Reshaping an antibody against an MqsR family toxin

The surface this antibody covers is a stretch of strands and flanking loops, where aromatic side chains lie among acids and lysines. It belongs to a type II toxin-antitoxin system MqsR family toxin, and the binder is an Fv, a pair of heavy-chain and light-chain variable domains. The structures and the effects on binding described here are all computed, not measured.

Target: MLNLEIPNDALVMLQKLMDENKFEFAPRSKSHVISSLAKVIIENLTINDFKEFGFDHNGSRDLVFIFISDDDVQYYIKFKFLNNGEIVKFISFHEVEYK

Starting binder: VH: QVQLQESGPGLVAPSQSLSITCTVSGFSLTIDSVNWVRQPPGKGLEWLGMIDADGDTDYNSALKSRLSISKDNSKSQVFLKMNSLHTDDTARYYCARVEQGLSDYWGQGTTVTVSS VL: DIVLTQSPASLSASVGETVTITCRASGNINNLLAWYQQKQGKSPQLLVYYASSLADGVPSRFSGSGSGTQYSLKINSLQPDDFGSYYCQHVFSPYTFGGGTKLEIK

Co-folded model of the target and the binder:
Amino acid sequence: MLNLEIPNDALVMLQKLMDENKFEFAPRSKSHVISSLAKVIIENLTINDFKEFGFDHNGSRDLVFIFISDDDVQYYIKFKFLNNGEIVKFISFHEVEYK
Amino acid sequence: QVQLQESGPGLVAPSQSLSITCTVSGFSLTIDSVNWVRQPPGKGLEWLGMIDADGDTDYNSALKSRLSISKDNSKSQVFLKMNSLHTDDTARYYCARVEQGLSDYWGQGTTVTVSS
Amino acid sequence: DIVLTQSPASLSASVGETVTITCRASGNINNLLAWYQQKQGKSPQLLVYYASSLADGVPSRFSGSGSGTQYSLKINSLQPDDFGSYYCQHVFSPYTFGGGTKLEIK
Repeated sequence: MLNLEIPNDALVMLQKLMDENKFEFAPRSKSHVISSLAKVIIENLTINDFKEFGFDHNGSRDLVFIFISDDDVQYYIKFKFLNNGEIVKFISFHEVEYK
Repeated sequence: QVQLQESGPGLVAPSQSLSITCTVSGFSLTIDSVNWVRQPPGKGLEWLGMIDADGDTDYNSALKSRLSISKDNSKSQVFLKMNSLHTDDTARYYCARVEQGLSDYWGQGTTVTVSS
Repeated sequence: DIVLTQSPASLSASVGETVTITCRASGNINNLLAWYQQKQGKSPQLLVYYASSLADGVPSRFSGSGSGTQYSLKINSLQPDDFGSYYCQHVFSPYTFGGGTKLEIK
């Protein structure tokens, strides 16, 4: 039984909802990838890619997850669930930039 | 060789504003979050706020009307500003790197005394 | 907001003893709890994360346990270097610290 407050269970639900095309991108996201690329990146995530809990804009206390993909190109992926876990909303989904 | 170093004003008068700079090295502010924590003399740790890689923030509810956290990724600096200081704001102020919600590397802290 | 209550506030013990410090949350925190050690005049150091995992370099005589609203830090066979203050922290917004436990030499 999934507890979406636990990062591993959140990853399982993220992957399930991506397969079901139940996701959206926030209007303010810095950049977003084409949906087919996003699905491949999400499919390949593991719990070792969990970085931390994050924040949504405007001081919301929503449960937000941050993953960083471990590929040749690393992606910063920040998301939350909507409608009691029925939809994923990507707050950020962009390549990691090193300064 | 993760390092964080706080730099602040030392002594500040009540009702003025506090500004502290955290300069970081050994990690990137485009990846890791930074916590701000303070400790009044002889007292415990108090979380002030956090800024994540995107620049989104969260604050201690009791203090959030007076706090502002910002950063400059290119300078590797995180900034804490607190308005309307009271003598109760006298404390040692720390910044710390956040990994997985955890403050795993801390600066040495900087003492701020609020006194007339 | 979650409130963390640590007990005891202070504790005296001798080298070689075993001590347990507790942290009670006002609501379920799902093992999202860290323990920090702070020696006099020093910055805090992470000891335990996610209730029971030891941070790198932390001796195995430290152990964390608990679930839901009740958490504990146990220190077996106290060493002189273990005296200081210990803090629990909820490692999710609003990242609240407990009030601290001062561990003093008897």

Residues are numbered sequentially along each chain. Each step changes the best design so far, called the parent, and is compared with it.

Is heavy-chain Y59F predicted to bind more strongly? Result: no, it appears comparable. This CDR-H2 residue hydrogen bonds to target Arg61 through its backbone, which phenylalanine does equally well. The tyrosine hydroxyl seems dispensable, and the parent stays.

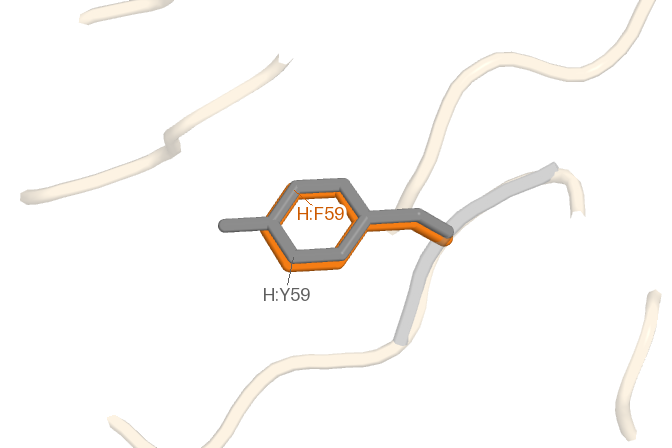
Heavy-chain Y59F, with the old side chain gray and the new one orange; target residues, blue in these close-ups, are too distant to appear here. Here and below, any dashes link polar atoms that lie close in one sampled model; a bond that most other predictions lack is treated as absent in the text.

How should heavy-chain Q100K rank against the parent? Result: above it in predicted binding. In CDR-H3, glutamine hydrogen bonds to the backbone of target Phe50 and rests against Lys51. Lysine keeps only the backbone-to-backbone bond with Lys51 and packs against Phe50, which may suit its long hydrocarbon stem. The change is carried forward.

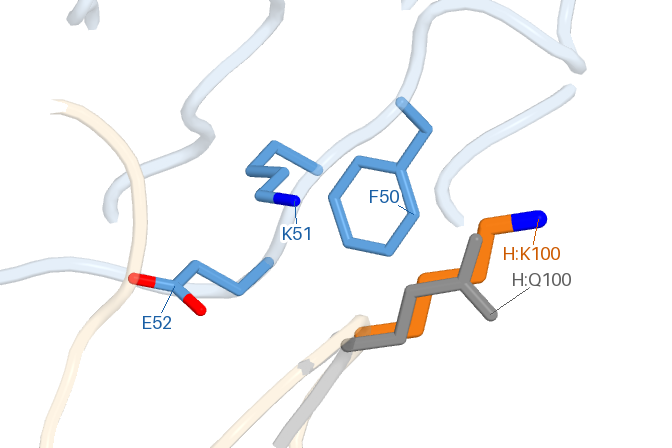
Heavy-chain Q100K beside target Phe50, Lys51 and Glu52.

If heavy-chain I31V were the only difference, would predicted binding remain the same? Result: yes, about the same. This CDR-H1 isoleucine lies against target Ile68, Val96 and Tyr98. The shorter valine gives up Val96, while heavy-chain Ser28 picks up contact with Tyr98, perhaps compensating. Isoleucine stays.

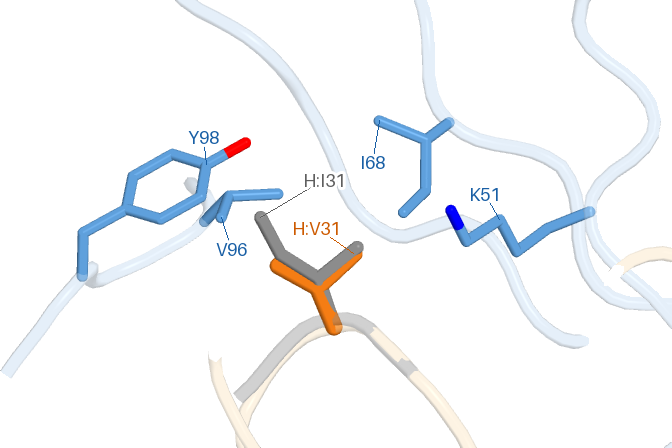
Heavy-chain I31V among target Lys51, Ile68, Val96 and Tyr98.

Say we put S93A into the light chain: gain, loss or no real change? Result: no real change is predicted. Alanine in CDR-L3 drops serine's hydrogen bond to target Arg61, and light-chain Pro94 loses its contact with that arginine too. Neither seems to contribute much, and the parent is unchanged.

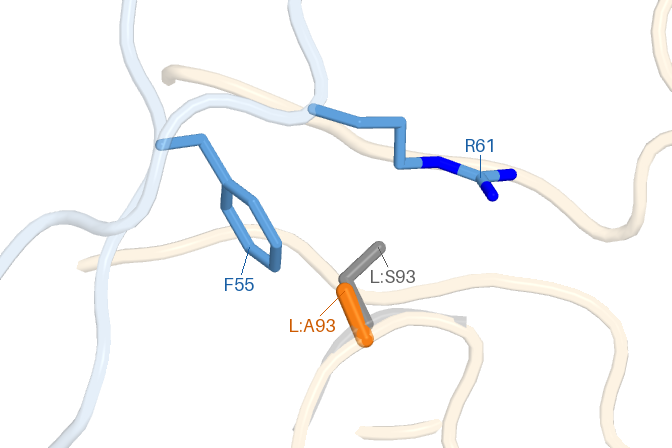
Light-chain S93A near target Phe55 and Arg61.

Is heavy-chain G101N tolerated without loss of affinity? Result: yes, and predicted affinity even improves. The CDR-H3 glycine only grazes target Glu52, whereas asparagine packs against Glu52 and Phe53 and hydrogen bonds to the Phe53 backbone. The binder shifts as well, with CDR-H2 trading contacts on target Phe55 for contacts on His57. This becomes the parent.

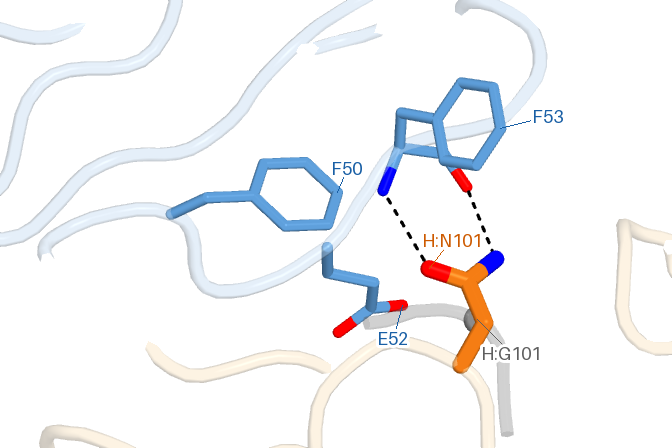
Heavy-chain G101N beside target Phe50, Glu52 and Phe53.

Is heavy-chain I31L expected to bind more strongly? Result: no, it appears weaker. Leucine still meets target Ile68 and Val96, but neighboring heavy-chain Thr30 loses its packing on target Glu97. Since valine is tolerated, the site may prefer a side chain that branches close to the backbone. Isoleucine stays.

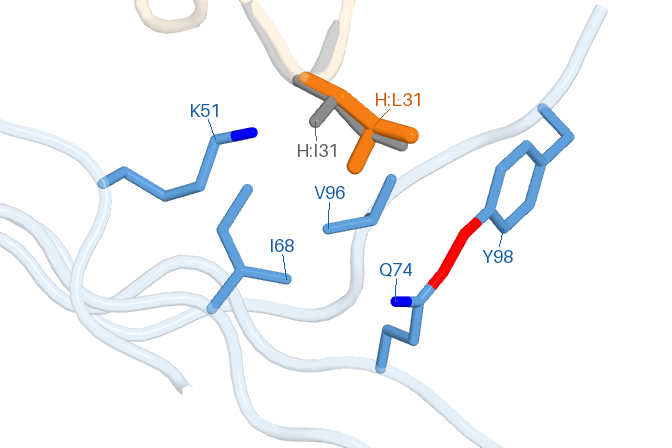
Heavy-chain I31L with target Lys51, Ile68, Gln74, Val96 and Tyr98.

Where should heavy-chain D52E rank against the parent? Result: below it in predicted binding. Both acids form a salt bridge from CDR-H2 to target Lys78, but the longer glutamate also approaches the like charge of target Glu52. Heavy-chain Asp54 loses its hydrogen bond to target His94, and Lys100 its packing on target Phe50. In this setting the costs seem to outweigh new contacts with target Arg61, so the change is dropped.

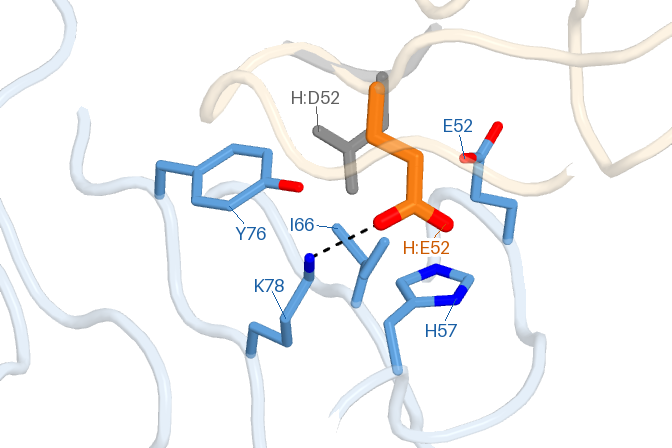
Heavy-chain D52E with target Glu52, His57, Ile66, Tyr76 and Lys78.

With heavy-chain D56P as the only difference, would binding hold steady? Result: no, it is predicted to decrease. Proline keeps this CDR-H2 position against target His57 but cannot replace aspartate's salt bridge to Lys78. The missing charge is a likely cause, though proline also constrains the loop. Aspartate stays.

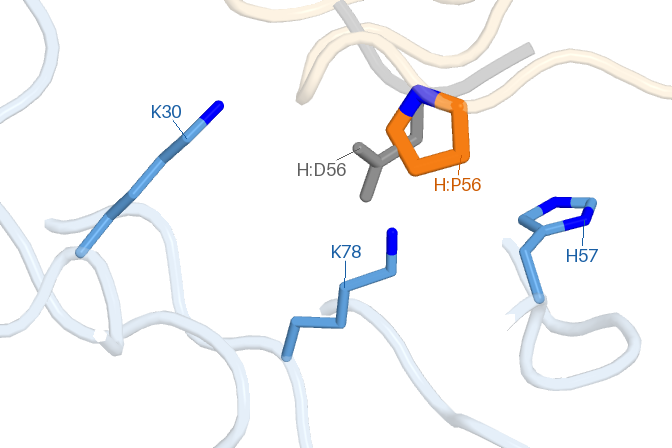
Heavy-chain D56P near target Lys30, His57 and Lys78.

Suppose we make heavy-chain D52F: gain, loss or neither? Result: a predicted loss. The ring packs against target Glu52, Gly54 and Ile66, but the salt bridge to Lys78 disappears, and heavy-chain Ile31 comes away from target Ile68 and Val96. Hydrophobic bulk looks like a poor trade for charge here, and the parent stands.

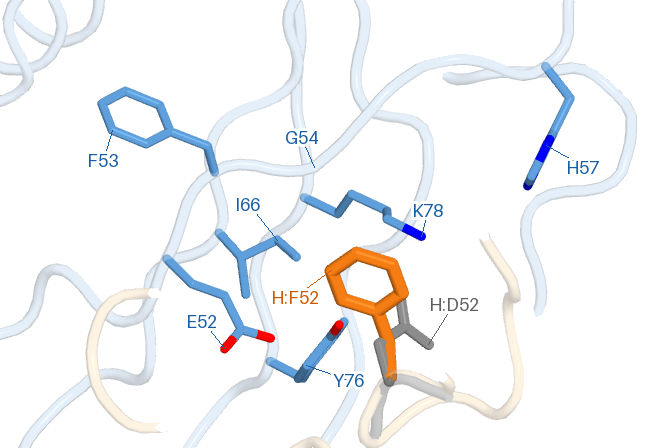
Heavy-chain D52F among target Glu52, Phe53, Gly54, His57, Ile66, Tyr76 and Lys78.

Is heavy-chain N101T tolerated without loss of affinity? Result: no, predicted affinity falls sharply. Threonine still packs against target Glu52 and Phe53 but misses the hydrogen bond to the Phe53 backbone. CDR-H2 also gives up contacts with target His57 and returns to Phe55. This suggests that asparagine's amide helps set the binder's position, and it is retained.

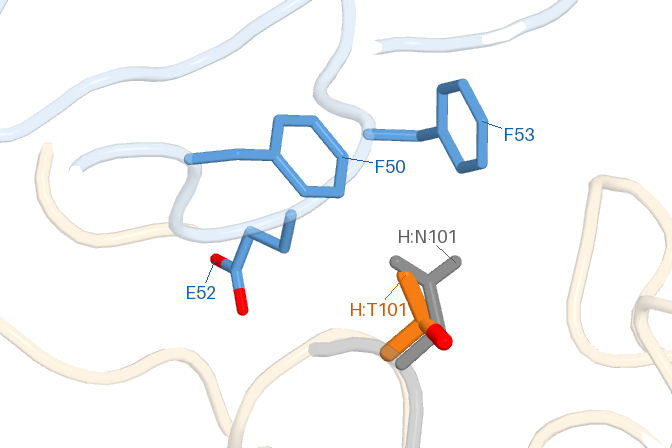
Heavy-chain N101T beside target Phe50, Glu52 and Phe53.

Is light-chain L32F predicted to bind more strongly? Result: no, it appears to bind more weakly. Leucine and phenylalanine both pack against target Phe53 from CDR-L1, so the contacts do not explain the drop. Leucine stays.

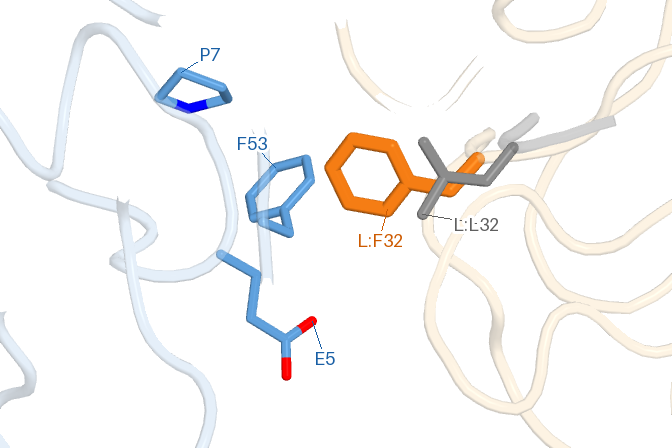
Light-chain L32F near target Glu5, Pro7 and Phe53.

How should heavy-chain D52E/D58G rank against the parent? Result: above it in predicted binding. The new glutamate keeps the salt bridge to target Lys78 and still lies near target Glu52, but now also packs against and hydrogen bonds to His57. Glycine at 58 largely gives up aspartate's contact with that histidine, while heavy-chain Met50 gains one. Since D52E alone fares worse, removing the neighboring side chain may let glutamate settle in, although D58G is not tested alone. Both changes are carried forward.

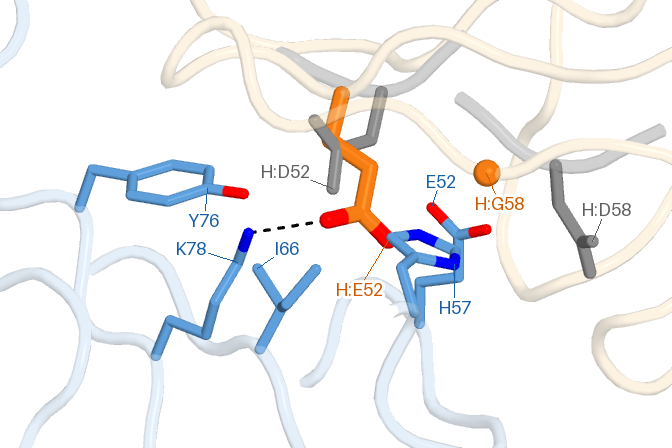
Heavy-chain D52E/D58G with target Glu52, His57, Ile66, Tyr76 and Lys78.

If heavy-chain A53L/D56E were the only difference, would binding remain the same? Result: no, a large decrease is predicted. Leucine in CDR-H2 adds target Ile66 to alanine's contact with Tyr76. Glutamate at 56 stays against target His57 and escapes the like charge of target Asp56, but both it and heavy-chain Glu52 end up without a salt bridge to Lys78. That loss may explain the drop, though neither change can be singled out. The pair is dropped.

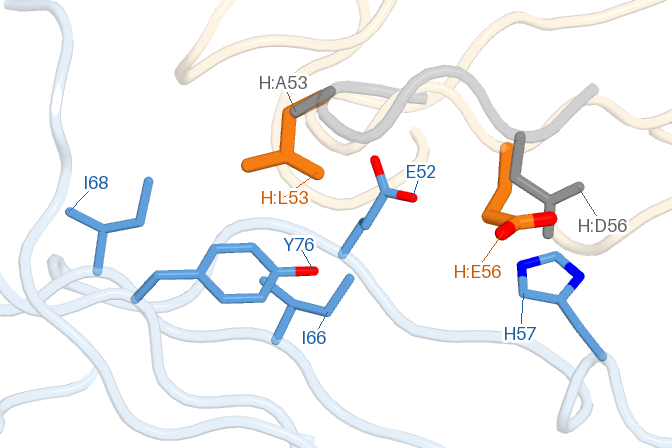
Heavy-chain A53L/D56E, with the old binder laid onto the new pose, near target Glu52, His57, Ile66, Ile68 and Tyr76.

Say we put S103F into the heavy chain: gain, loss or no real change? Result: a predicted gain. Neither serine nor phenylalanine at this CDR-H3 position makes lasting contact with the target. Elsewhere, heavy-chain Lys100 regains target Phe50 and light-chain Pro94 packs against target Phe55. The effect is presumably indirect, perhaps through the shape of the loop, and the change is kept.

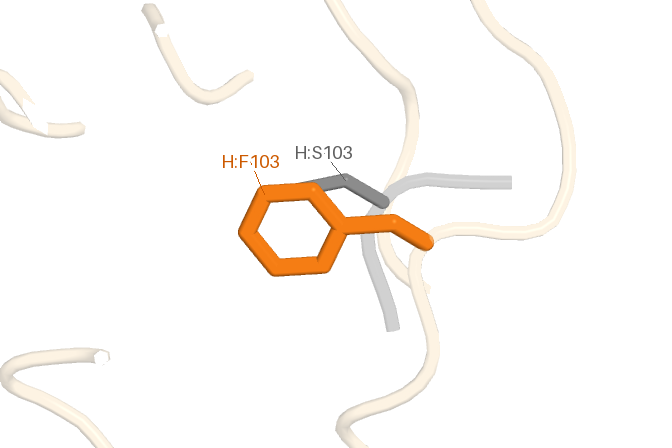
Heavy-chain S103F, with no target residue near enough to draw.

Is heavy-chain N101M with light-chain N30H tolerated? Result: no, affinity is predicted to fall. Methionine packs against target Phe50, Glu52 and Phe53 but lacks asparagine's hydrogen bond to the Phe53 backbone. In CDR-L1, histidine loses the hydrogen bond to target Glu5. The contacts gained with S103F also vanish. The outcome fits the threonine result at 101, but either change could be responsible, and neither is kept.

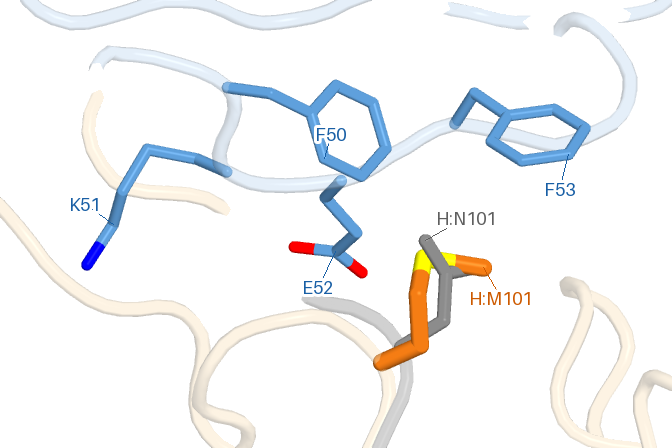
Heavy-chain N101M beside target Phe50, Lys51, Glu52 and Phe53.

Is heavy-chain D32T expected to bind more strongly? Result: no, it appears comparable. Threonine in CDR-H1 gives up aspartate's salt bridge and only brushes target Lys51. That charge pair seems to matter little, possibly because heavy-chain Glu99 also pairs with this lysine. The parent stays.

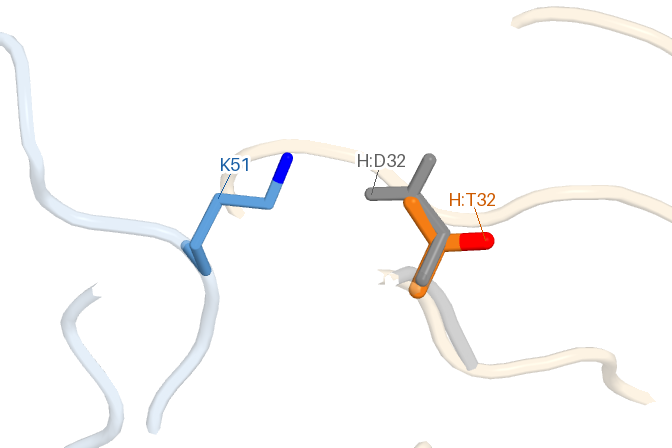
Heavy-chain D32T next to target Lys51.

Where should heavy-chain K100R rank against the parent? Result: level with it in predicted binding. Like lysine in this parent, arginine packs against target Phe50 and hydrogen bonds to the backbones of Asn48 and Lys51. Its extra packing on Asn48 brings no clear benefit, so either long, basic side chain seems to serve. Lysine stays.

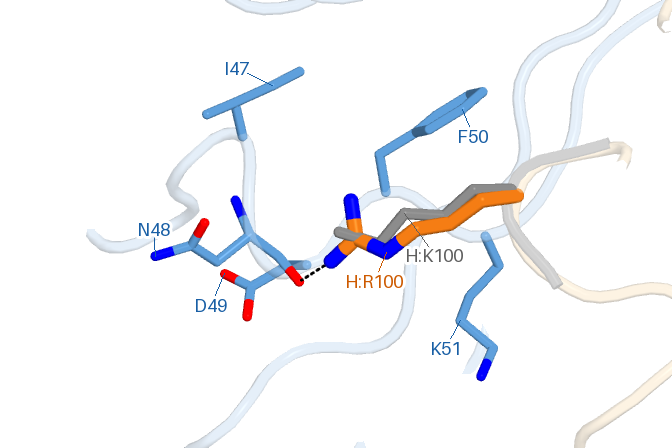
Heavy-chain K100R along target Ile47, Asn48, Asp49, Phe50 and Lys51.

The best design overall carries heavy-chain D52E/D58G/Q100K/G101N/S103F with the original light chain. It is predicted to bind far better than the starting antibody, with a confidently modelled interface.

Final binder: VH: QVQLQESGPGLVAPSQSLSITCTVSGFSLTIDSVNWVRQPPGKGLEWLGMIEADGDTGYNSALKSRLSISKDNSKSQVFLKMNSLHTDDTARYYCARVEKNLFDYWGQGTTVTVSS VL: DIVLTQSPASLSASVGETVTITCRASGNINNLLAWYQQKQGKSPQLLVYYASSLADGVPSRFSGSGSGTQYSLKINSLQPDDFGSYYCQHVFSPYTFGGGTKLEIK

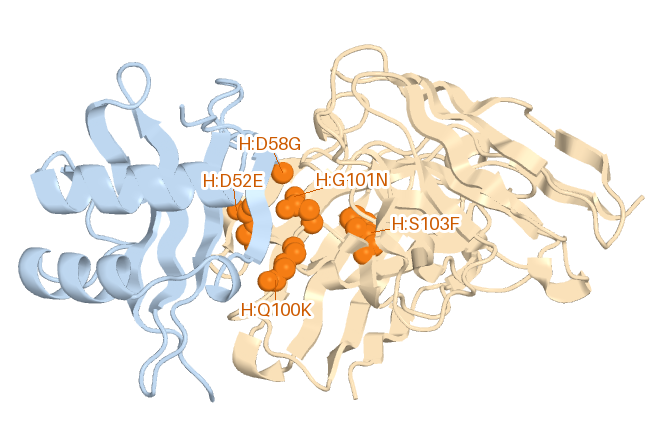
The final complex, with the target pale blue, the binder pale orange and the side chains that differ from the start as orange spheres.

What does this target want from a binder? Along its Phe50 to Phe53 stretch, the predictions favor a CDR-H3 that combines packing with hydrogen bonds to the target backbone: lysine or arginine at heavy-chain 100 and asparagine at 101, helped from outside the interface by phenylalanine at 103. Around target Lys78 and His57, they favor an acidic CDR-H2, with aspartate at heavy-chain 56 and glutamate at 52, provided glycine accompanies it at 58. The hydrophobic patch at target Ile68 suits isoleucine or valine at heavy-chain 31, and target Phe53 suits leucine at light-chain 32.

The predictions argue against giving up salt bridges to target Lys78 or the hydrogen bond to the Phe53 backbone, even in exchange for more packing. They also disfavor leucine at heavy-chain 31 and phenylalanine at light-chain 32. Heavy-chain 32 and 59 and light-chain 93 look more forgiving, at least for the replacements tried.